User: The target is the ABC transporter ATP-binding protein YxdL: MAEEERPALEVKRLVKTFGGKENPVTVLDGVDLTLARGDFVAVMGPSGSGKSTLLHLIAGLLTCDGGEIRVGGERISEMDDAAVTRFRRRRIGLVFQDFNLIPTLTAEENIALPLLLDRKPPGPAVIEEVLARFALTPRRTYLPDRLSGGERQRVAIARALVTRPDIVLADEPTGNLDSPAGRAFCDLLSAMNQEEACTILMVSHDPVVAAAARRVHLLKDGRFVDAFDTEHDPARVASRYLEAMGETPAAPHR

The starting binder is this nanobody: QVQLVESGGGLVQPGGSLRLSCAASGFTFITLEANWVRQPPGKGLEWVSGILMKSGKTTYADSVEGRFTIIRDNDKKMVYLQMTSLKTEDTAVYYCAREIIIIDGGDKRYEIVEGQGTQVTVSS

Structure prediction before any mutation:
């Protein structure tokens, strides 16, 4: 009961600045974000808004300049190099647009890689279960260049989930997919969230993709400027995005 | 793109030594962690050793601890595996895998990269 009440993610007054003392650029300027366990949240914003930087900070791939980040109750913003590397590998699932599949490893070898690197090679039952869950069993021995775009995405998300993480972070995960494959992937994320209570934070610029999430936060110039329930309606998401990002009426050209 | 190339493998007798190298080329990048993994004949991948590039902290599989040493050279962007007291069970293809951040203009991208591997054969 107490463990179930802890948020999966807490971001408090997070600050990130690049460029050193001569030309500082603040990319995130005191952002707050909280996800309960089982939440499916999207962060949207234009290029340069800080959405990918936010994901990288939560993943422990970057160090913040202020504020605090907790994942599964653990304060990752204060962890040293060894601790954050172990935590990320075990407790954070990562899905990126280019998927980072290793081209010399088969589908099942790619899926098992986080466990291998954490010195916990999976038993056969674990890999069999994951392959079946993602409909990858007939493809288990294929190298990535023999997989479809959608199959590669399923391998990437299976890899992200094999450790049973506290949160899955997805950075523009459908950016290289055509429309039907993108919809199928969003359906897969929704099923994992609903059926497995998987906590998901996704960044996207596409209202159709973001509508797969239950809730959207809009990020502009390093700050959240709106947050709303999507109702799984892309038109609602698109309307709120345009309202927040620009003043109407829209000019056809400048 | 960043590419990794492993080298230094070969045929060696039991008790012998080899030094594997992992060279990187391509975009400007920072390595967060480097790992050596191996695939013995007819078997799955197994982890051998890792090094955190910032702190220099090293870790080893029980089967190689005391015989293998992972070494970094941040200036040359090299990672090495010094292997001594080699055994026939060390026969495998050895791969270097790195978690990196690519710096491309103002953008930063996280990637895991691995080379094609280098064969180590330990035989009488």
């Amino acid at each position: 009961m107490a463990e179930e009440e802890r948020p999966a993610l807490e971001v408090k007054r997070l600050v990130k600045t690049f460029g050193g003392k001569e030309n500082p650029v603040t990319v995130l300027d005191g952002v707050d974000l909280t996800l309960a366990r089982g939440d499916f949240v999207a962060v949207m914003g234009p290029s340069g808004s800080g959405k990918s930087t936010l994901l990288h900070l939560i993943a422990g791939l970057l160090t913040c300049d202020g504020g605090e980040i907790r994942v599964g109750g653990e304060r990752i913003s204060e962890m040293d190099d060894a601790a954050v590397t172990r935590f990320r590998r075990r407790r954070i699932g990562l899905v990126f647009q280019d998927f980072n599949l290793i081209p010399t490893l088969t589908a099942e070898e790619n899926i098992a890689l986080p466990l291998l690197l954490d010195r916990k090679p999976p038993g056969p039952a674990v890999i069999e279960e994951v392959l079946a869950r993602f409909a990858l069993t007939p493809r288990r021995t294929y190298l990535p260049d023999r997989l479809s775009g959608g199959e590669r995405q399923r391998v990437a998300i299976a890899r992200a989930l094999v450790t049973r993480p506290d949160i899955v972070l997805a950075d523009e995960p459908t950016g290289n997919l055509d429309s039907p494959a993108g919809r199928a992937f969003c359906d897969l994320l929704s099923a994992m969230n609903q059926e497995e209570a998987c906590t998901i934070l996704m960044v996207s610029h596409d209202p159709v993709v973001a509508a797969a999430a239950r809730r959207v936060h809009l990020l502009k110039d390093g700050r959240f400027v709106d947050a709303f329930d999507t109702e799984h309606d892309p038109a609602r998401v698109a309307s709120r995005y345009l309202e927040a990002m620009g003043e109407t009426p829209a000019a056809p050209h400048r | 793109q960043v590419q990794l190339v492993e080298s230094g493998g070969g045929l060696v007798q039991p008790g012998g030594s080899l030094r594997l190298s992992c060279a990187a080329s391509g975009f400007t990048f920072i390595t967060l962690e480097a790992n050596w993994v191996r695939q013995p004949p007819g078997k799955g991948l197994e982890w051998v050793s890792g090094i955190l590039m910032k702190s220099g902290k090293t870790t080893y599989a029980d089967s190689v601890e005391g015989r293998f040493t992972i070494i970094r050279d941040n200036d040359k962007k090299m990672v090495y595996l010094q292997m001594t007291s080699l055994k026939t069970e060390d026969t495998a293809v050895y791969y270097c895998a790195r978690e990196i951040i690519i710096i491309d203009g103002g953008d930063k991208r996280y990637e895991i990269v691995e080379g094609q591997g280098t064969q180590v054969t330990v035989s009488s």

How does it sit on the target?

Reply: The structures, and every verdict on whether binding rises, falls or holds, are computed rather than measured. Numbering is sequential along each chain, not by an antibody scheme.

Binder Tyr110 lies against target Leu61, Leu94 and Phe96, while binder Leu45 and Trp47 cover a patch around target Leu116. Binder Glu33 and Glu99 form salt bridges with target Arg89 and Arg88, respectively. Each design is built from and compared with the reference, the leading sequence at that point.

User: What does p.Tyr110Asn do to the binder?

Reply: It is predicted to weaken binding greatly. Asparagine still touches target Leu61 and Phe96, but loses Leu94 and the backbone hydrogen bond to Asn100. A small polar amide probably covers this hydrophobic surface poorly. The start remains the reference.

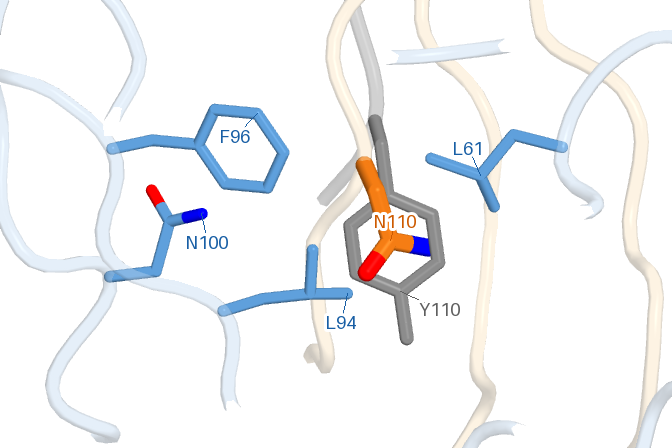
The p.Tyr110Asn replacement, with the old side chain gray, the new one orange, and target Leu61, Leu94, Phe96 and Asn100 blue. These views use one predicted model apiece and draw its polar contacts as dashes; the discussion ignores those that don't recur across predictions.

User: What about p.Lys108His with p.Tyr110Gln?

Reply: This design is predicted to bind far more weakly and is set aside. In the reference, binder Lys108 meets target Phe18 and Tyr110 covers the hydrophobic patch. The variant cannot be placed reliably, so its contacts offer no explanation.

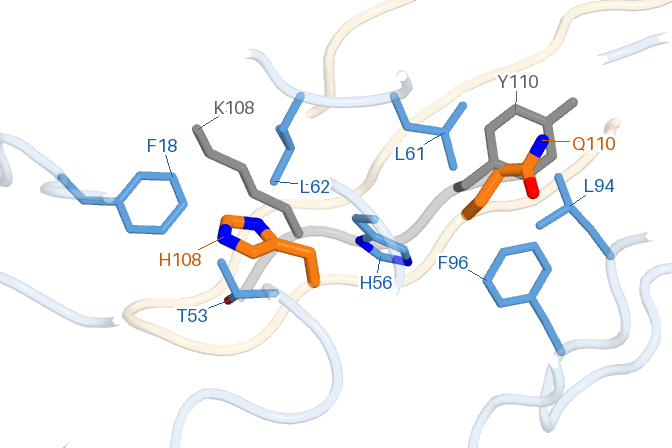
The p.Lys108His and p.Tyr110Gln replacements, with target residues including Phe18, Leu61, Leu94 and Phe96.

User: And p.Tyr110Asp?

Reply: It is expected to hurt badly, so tyrosine stays. Aspartate touches the same hydrophobic residues and adds a salt bridge to target Arg88, but loses the backbone bond to Asn100, and contacts shift elsewhere. The new ion pair probably cannot repay the cost of putting a charge where the ring lies.

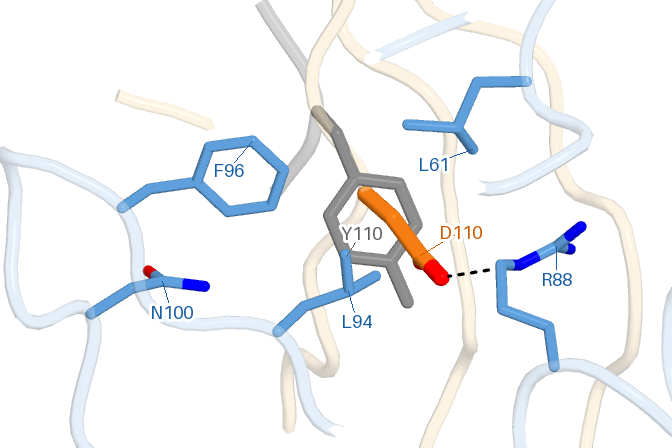
The p.Tyr110Asp replacement among target Leu61, Arg88, Leu94, Phe96 and Asn100.

User: How do p.Ser55Gly and p.Glu111His fare together?

Reply: Predicted binding is about the same, and the reference stands. Binder Glu111 sits near target Asp98, where like charges repel; histidine makes a hydrogen bond instead. Glycine gives up serine's hydrogen bond to target Asp81, although binder Lys54 gains a salt bridge there. Gains and losses may cancel.

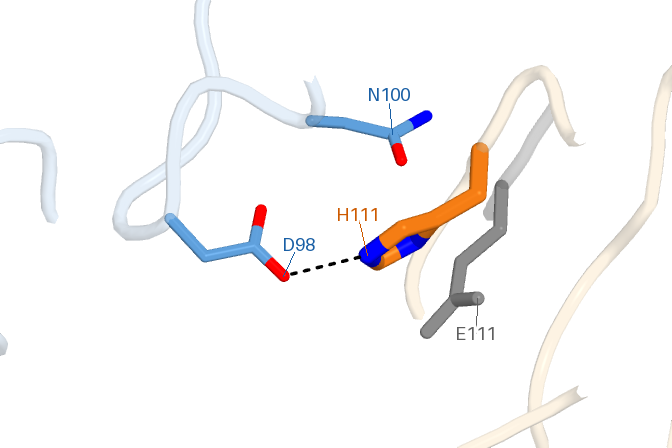
The p.Glu111His replacement beside target Asp98 and Asn100.

User: What happens with p.Glu111Gln?

Reply: It is predicted to strengthen binding, and this design becomes the reference. Glutamine keeps the contact with target Asn100 and donates a hydrogen bond to Asp98, probably relieving repulsion with little change in shape. Elsewhere, binder Glu33 gains a salt bridge to target Arg119, and binder Lys108 a backbone hydrogen bond to target His56.

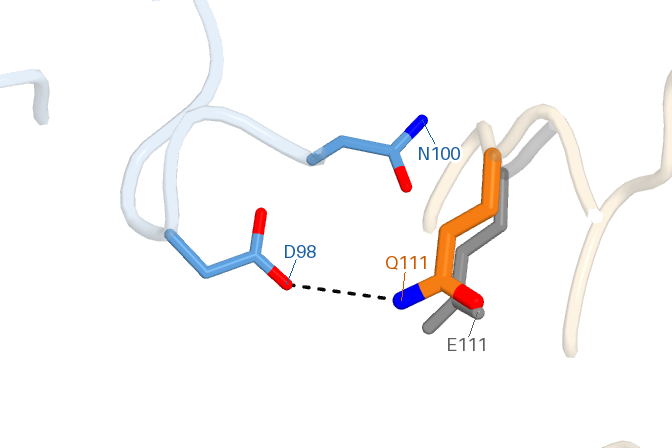
The p.Glu111Gln replacement beside target Asp98 and Asn100.

User: What does p.Lys57Met do?

Reply: It is expected to make little difference and is not kept. Lysine only grazes target Ala82, while methionine rests against it, but so small a surface may offer little to gain.

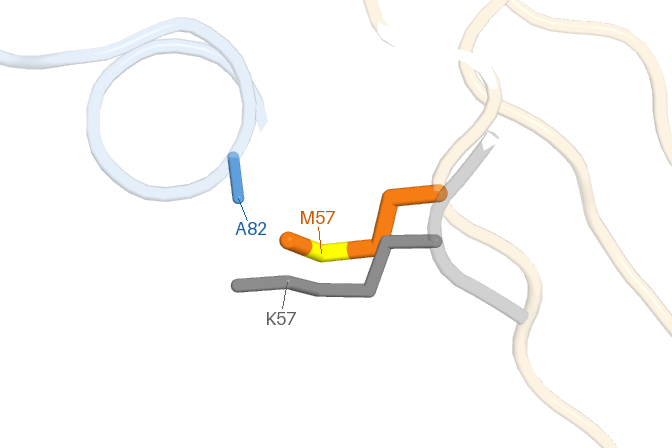
The p.Lys57Met replacement next to target Ala82.

User: And p.Lys108Trp with p.Gln111Leu?

Reply: Binding is predicted to hold roughly steady, so neither is adopted. Tryptophan keeps the contact with target Leu62 and the backbone bond to His56, but loses Phe18. Leucine still touches target Asn100 without bonding to Asp98. That bond may matter less than removing the negative charge, though the paired replacements leave this uncertain.

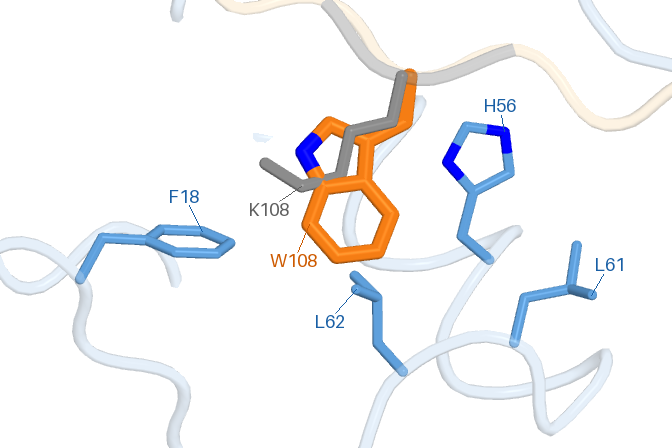
The p.Lys108Trp replacement with target Phe18, His56, Leu61 and Leu62.

User: What about p.Leu52Gly with p.Ile101Leu?

Reply: The pair is predicted to weaken binding, leaving the reference unchanged. Binder Leu52 lies across target Asp81, Ala82 and Thr85, whereas glycine just brushes Asp81. Binder position 101 goes from resting on target Leu61 to skimming Leu61 and Leu62. Losing the side chain at 52 is a plausible cause, but this design cannot separate the two.

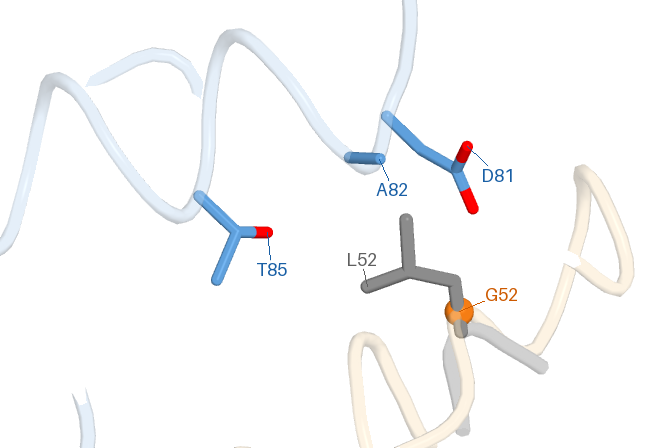
The p.Leu52Gly replacement with target Asp81, Ala82 and Thr85.

User: How about p.Leu32Tyr with p.Tyr110Arg?

Reply: Much weaker binding is predicted, and the pair is dropped. In the reference, binder Leu32 lightly touches target Leu61 and Arg88, while binder Tyr110 covers its hydrophobic patch. Arginine may suit that patch poorly, but there is no dependable model of the new contacts.

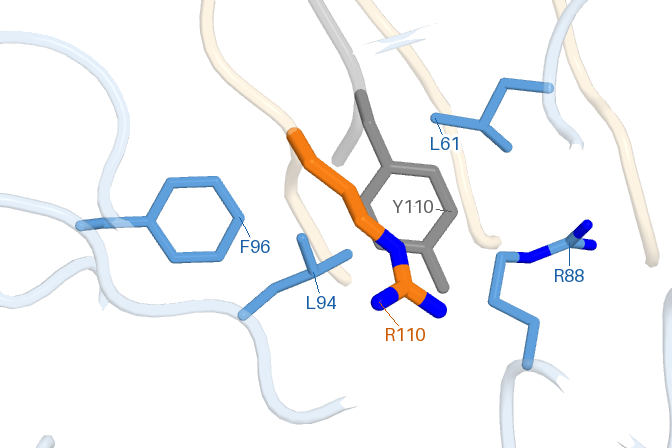
The p.Tyr110Arg replacement with target Leu61, Arg88, Leu94 and Phe96.

User: What do p.Thr31Asp and p.Ile101Leu do together?

Reply: They are expected to help, and both enter the reference. Binder position 101 moves from target Leu61 to His56 and Leu62, where leucine's different branching may fit better. Neither threonine nor aspartate at binder position 31 has a lasting target contact, and binder Glu33 loses its bridge to target Arg119. Neither replacement appears alone, so the credit belongs to the pair.

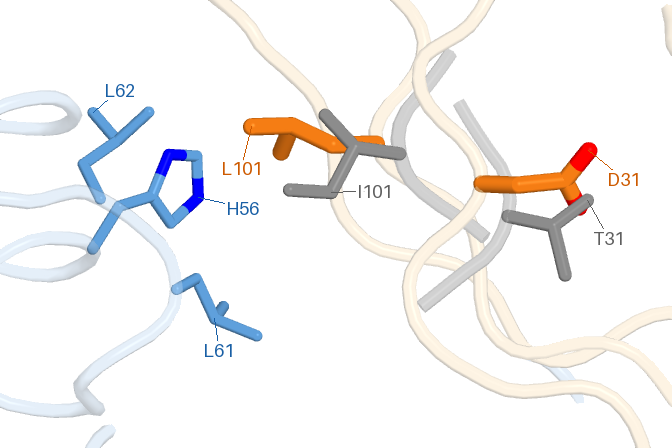
The p.Thr31Asp and p.Ile101Leu replacements with target His56, Leu61 and Leu62.

User: And p.Asn35Gln?

Reply: This design is predicted to bind more weakly, so asparagine stays. Both amides touch target Leu117, and the contacts do not explain the difference. The longer side chain may be harder to accommodate.

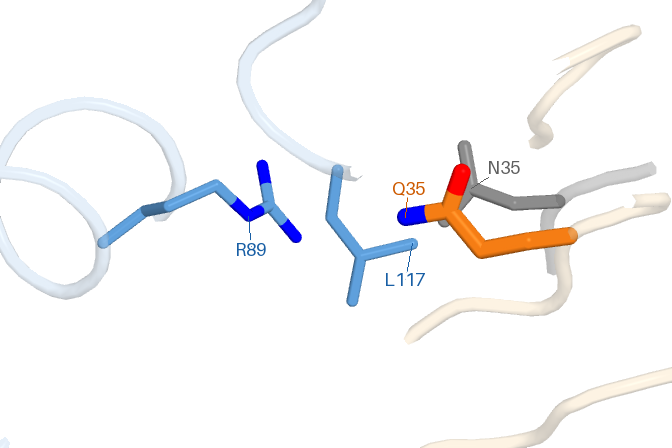
The p.Asn35Gln replacement with target Arg89 and Leu117.

User: What does p.Leu32Tyr do by itself?

Reply: The design is predicted to bind more tightly and becomes the reference. Where leucine hardly reaches target Leu61, tyrosine lies against it and hydrogen-bonds to its backbone, plausibly benefiting from both ring and hydroxyl. Binder Glu33 also gains contact with target Thr85. This suggests that p.Tyr110Arg drives the loss in the earlier pairing, although the backgrounds differ.

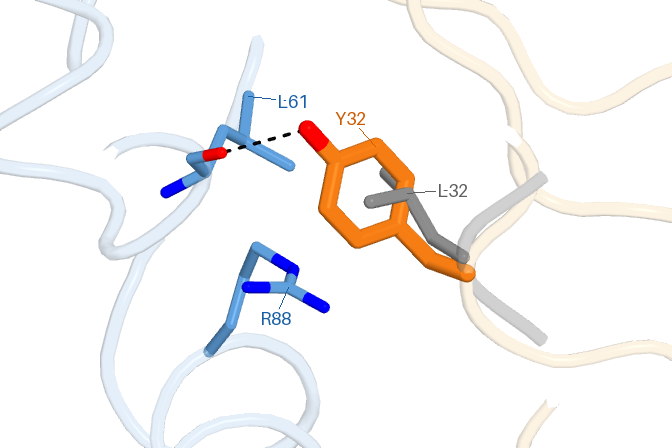
The p.Leu32Tyr replacement with target Leu61 and Arg88.

User: What about p.Glu33Asn with p.Tyr110Leu?

Reply: Together they are expected to hurt severely, and neither is kept. They remove the charge that pairs with target Arg89 and the ring that covers target Leu61, Leu94 and Phe96. Either loss could matter, but the variant's placement is too uncertain to tell.

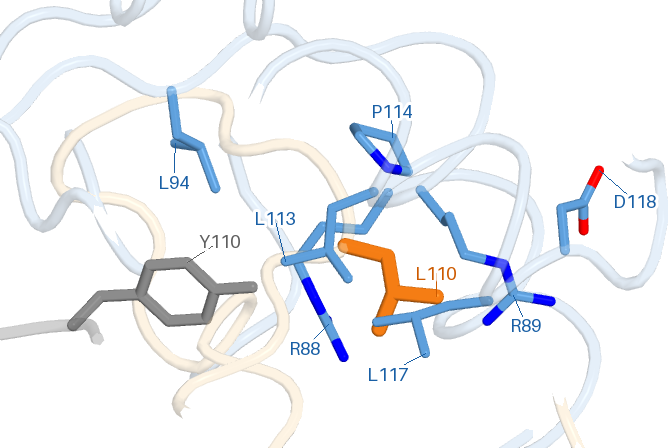
The p.Tyr110Leu replacement, overlaid on the earlier design's pose, with target residues including Arg88, Arg89, Leu94 and Leu117.

User: And p.Glu99Tyr with p.Tyr110Leu?

Reply: This pair is predicted to weaken binding sharply, so the reference holds. Binder position 99 trades its salt bridge with target Arg88 for contact with Leu117. Leucine at 110 keeps target Leu61 and Phe96 but misses Leu94. Both losses may contribute, despite a new contact between binder Ile112 and target Phe96.

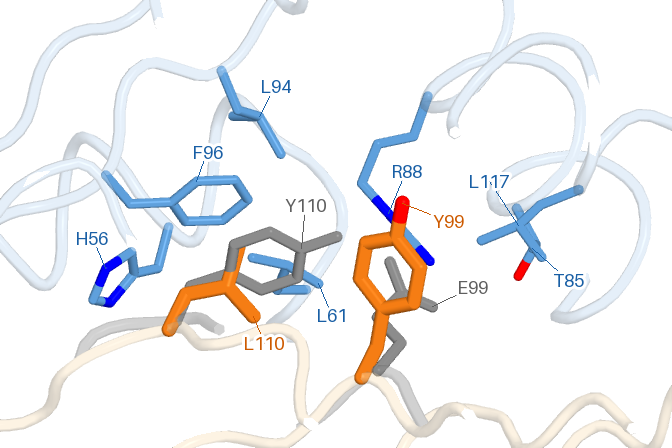
The p.Glu99Tyr and p.Tyr110Leu replacements, with target residues including Leu61, Arg88, Leu94, Phe96 and Leu117.

User: How does p.Leu101Asp fare?

Reply: It is expected to hurt, and leucine stays. Aspartate keeps the contact with target His56 and adds a hydrogen bond to it. However, binder Tyr32 loses its bond to the target Leu61 backbone, and binder Glu33 leaves target Thr85. Those losses, and the cost of drawing a charge out of water, may outweigh the new bond.

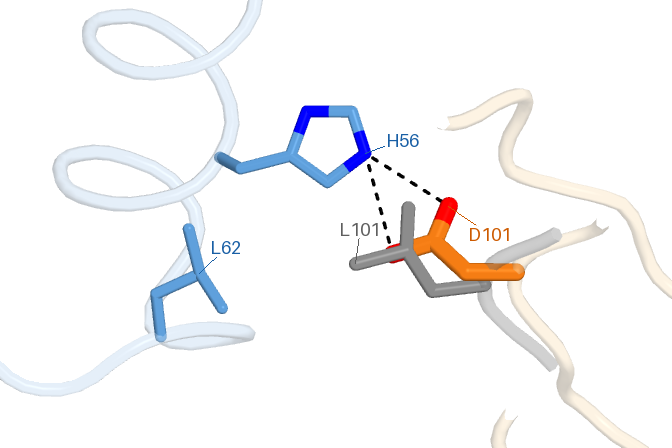
The p.Leu101Asp replacement with target His56 and Leu62.

User: What happens with p.Glu33Tyr?

Reply: Far weaker binding is predicted, so glutamate is retained. Tyrosine still touches target Thr85 and Arg89 but cannot form the salt bridge, and binder Thr59 no longer nestles against target Arg119. The site appears to favor a negative charge over a bulky ring.

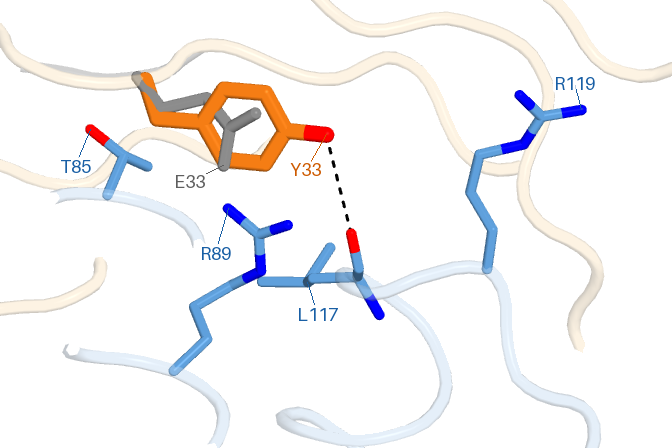
The p.Glu33Tyr replacement with target Thr85, Arg89, Leu117 and Arg119.

User: Which design is best overall?

Reply: The one carrying p.Thr31Asp, p.Leu32Tyr, p.Ile101Leu and p.Glu111Gln. It is predicted to bind far more tightly than the start, with a confidently modelled interface.

Its sequence is: QVQLVESGGGLVQPGGSLRLSCAASGFTFIDYEANWVRQPPGKGLEWVSGILMKSGKTTYADSVEGRFTIIRDNDKKMVYLQMTSLKTEDTAVYYCAREILIIDGGDKRYQIVEGQGTQVTVSS

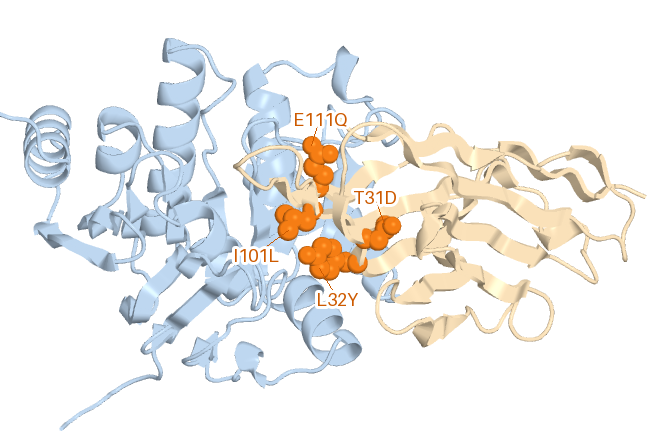
The whole final complex, with the target pale blue, the binder pale orange, and side chains that differ from the start as orange spheres.

User: What does this target want from a binder?

Reply: The predictions favor tyrosine at binder position 110, over target Leu61, Leu94 and Phe96; every design lacking it fares far worse, though only asparagine and aspartate are tried alone. They also favor tyrosine at 32, reaching the target Leu61 backbone, and leucine at 101 beside target His56, whose gain comes jointly with binder Asp31.

Charge should suit its surroundings. Glutamate is favored at binder position 33, facing target Arg89, and probably at 99, facing Arg88. Near target Asp98, neutral glutamine is preferred to glutamate at binder position 111. Its hydrogen bond is absent from the final model, so avoiding repulsion may be the main benefit. Binder Leu52 seems worth keeping, while Leu45 and Trp47 cover the target Leu116 patch but are never varied.

On the binder, the predictions argue against small polar residues at 110, aspartate at 101, tyrosine at 33 and lengthening Asn35 to glutamine. They favor keeping hydrophobic surfaces covered and existing charge pairs intact over adding a polar bond at their expense.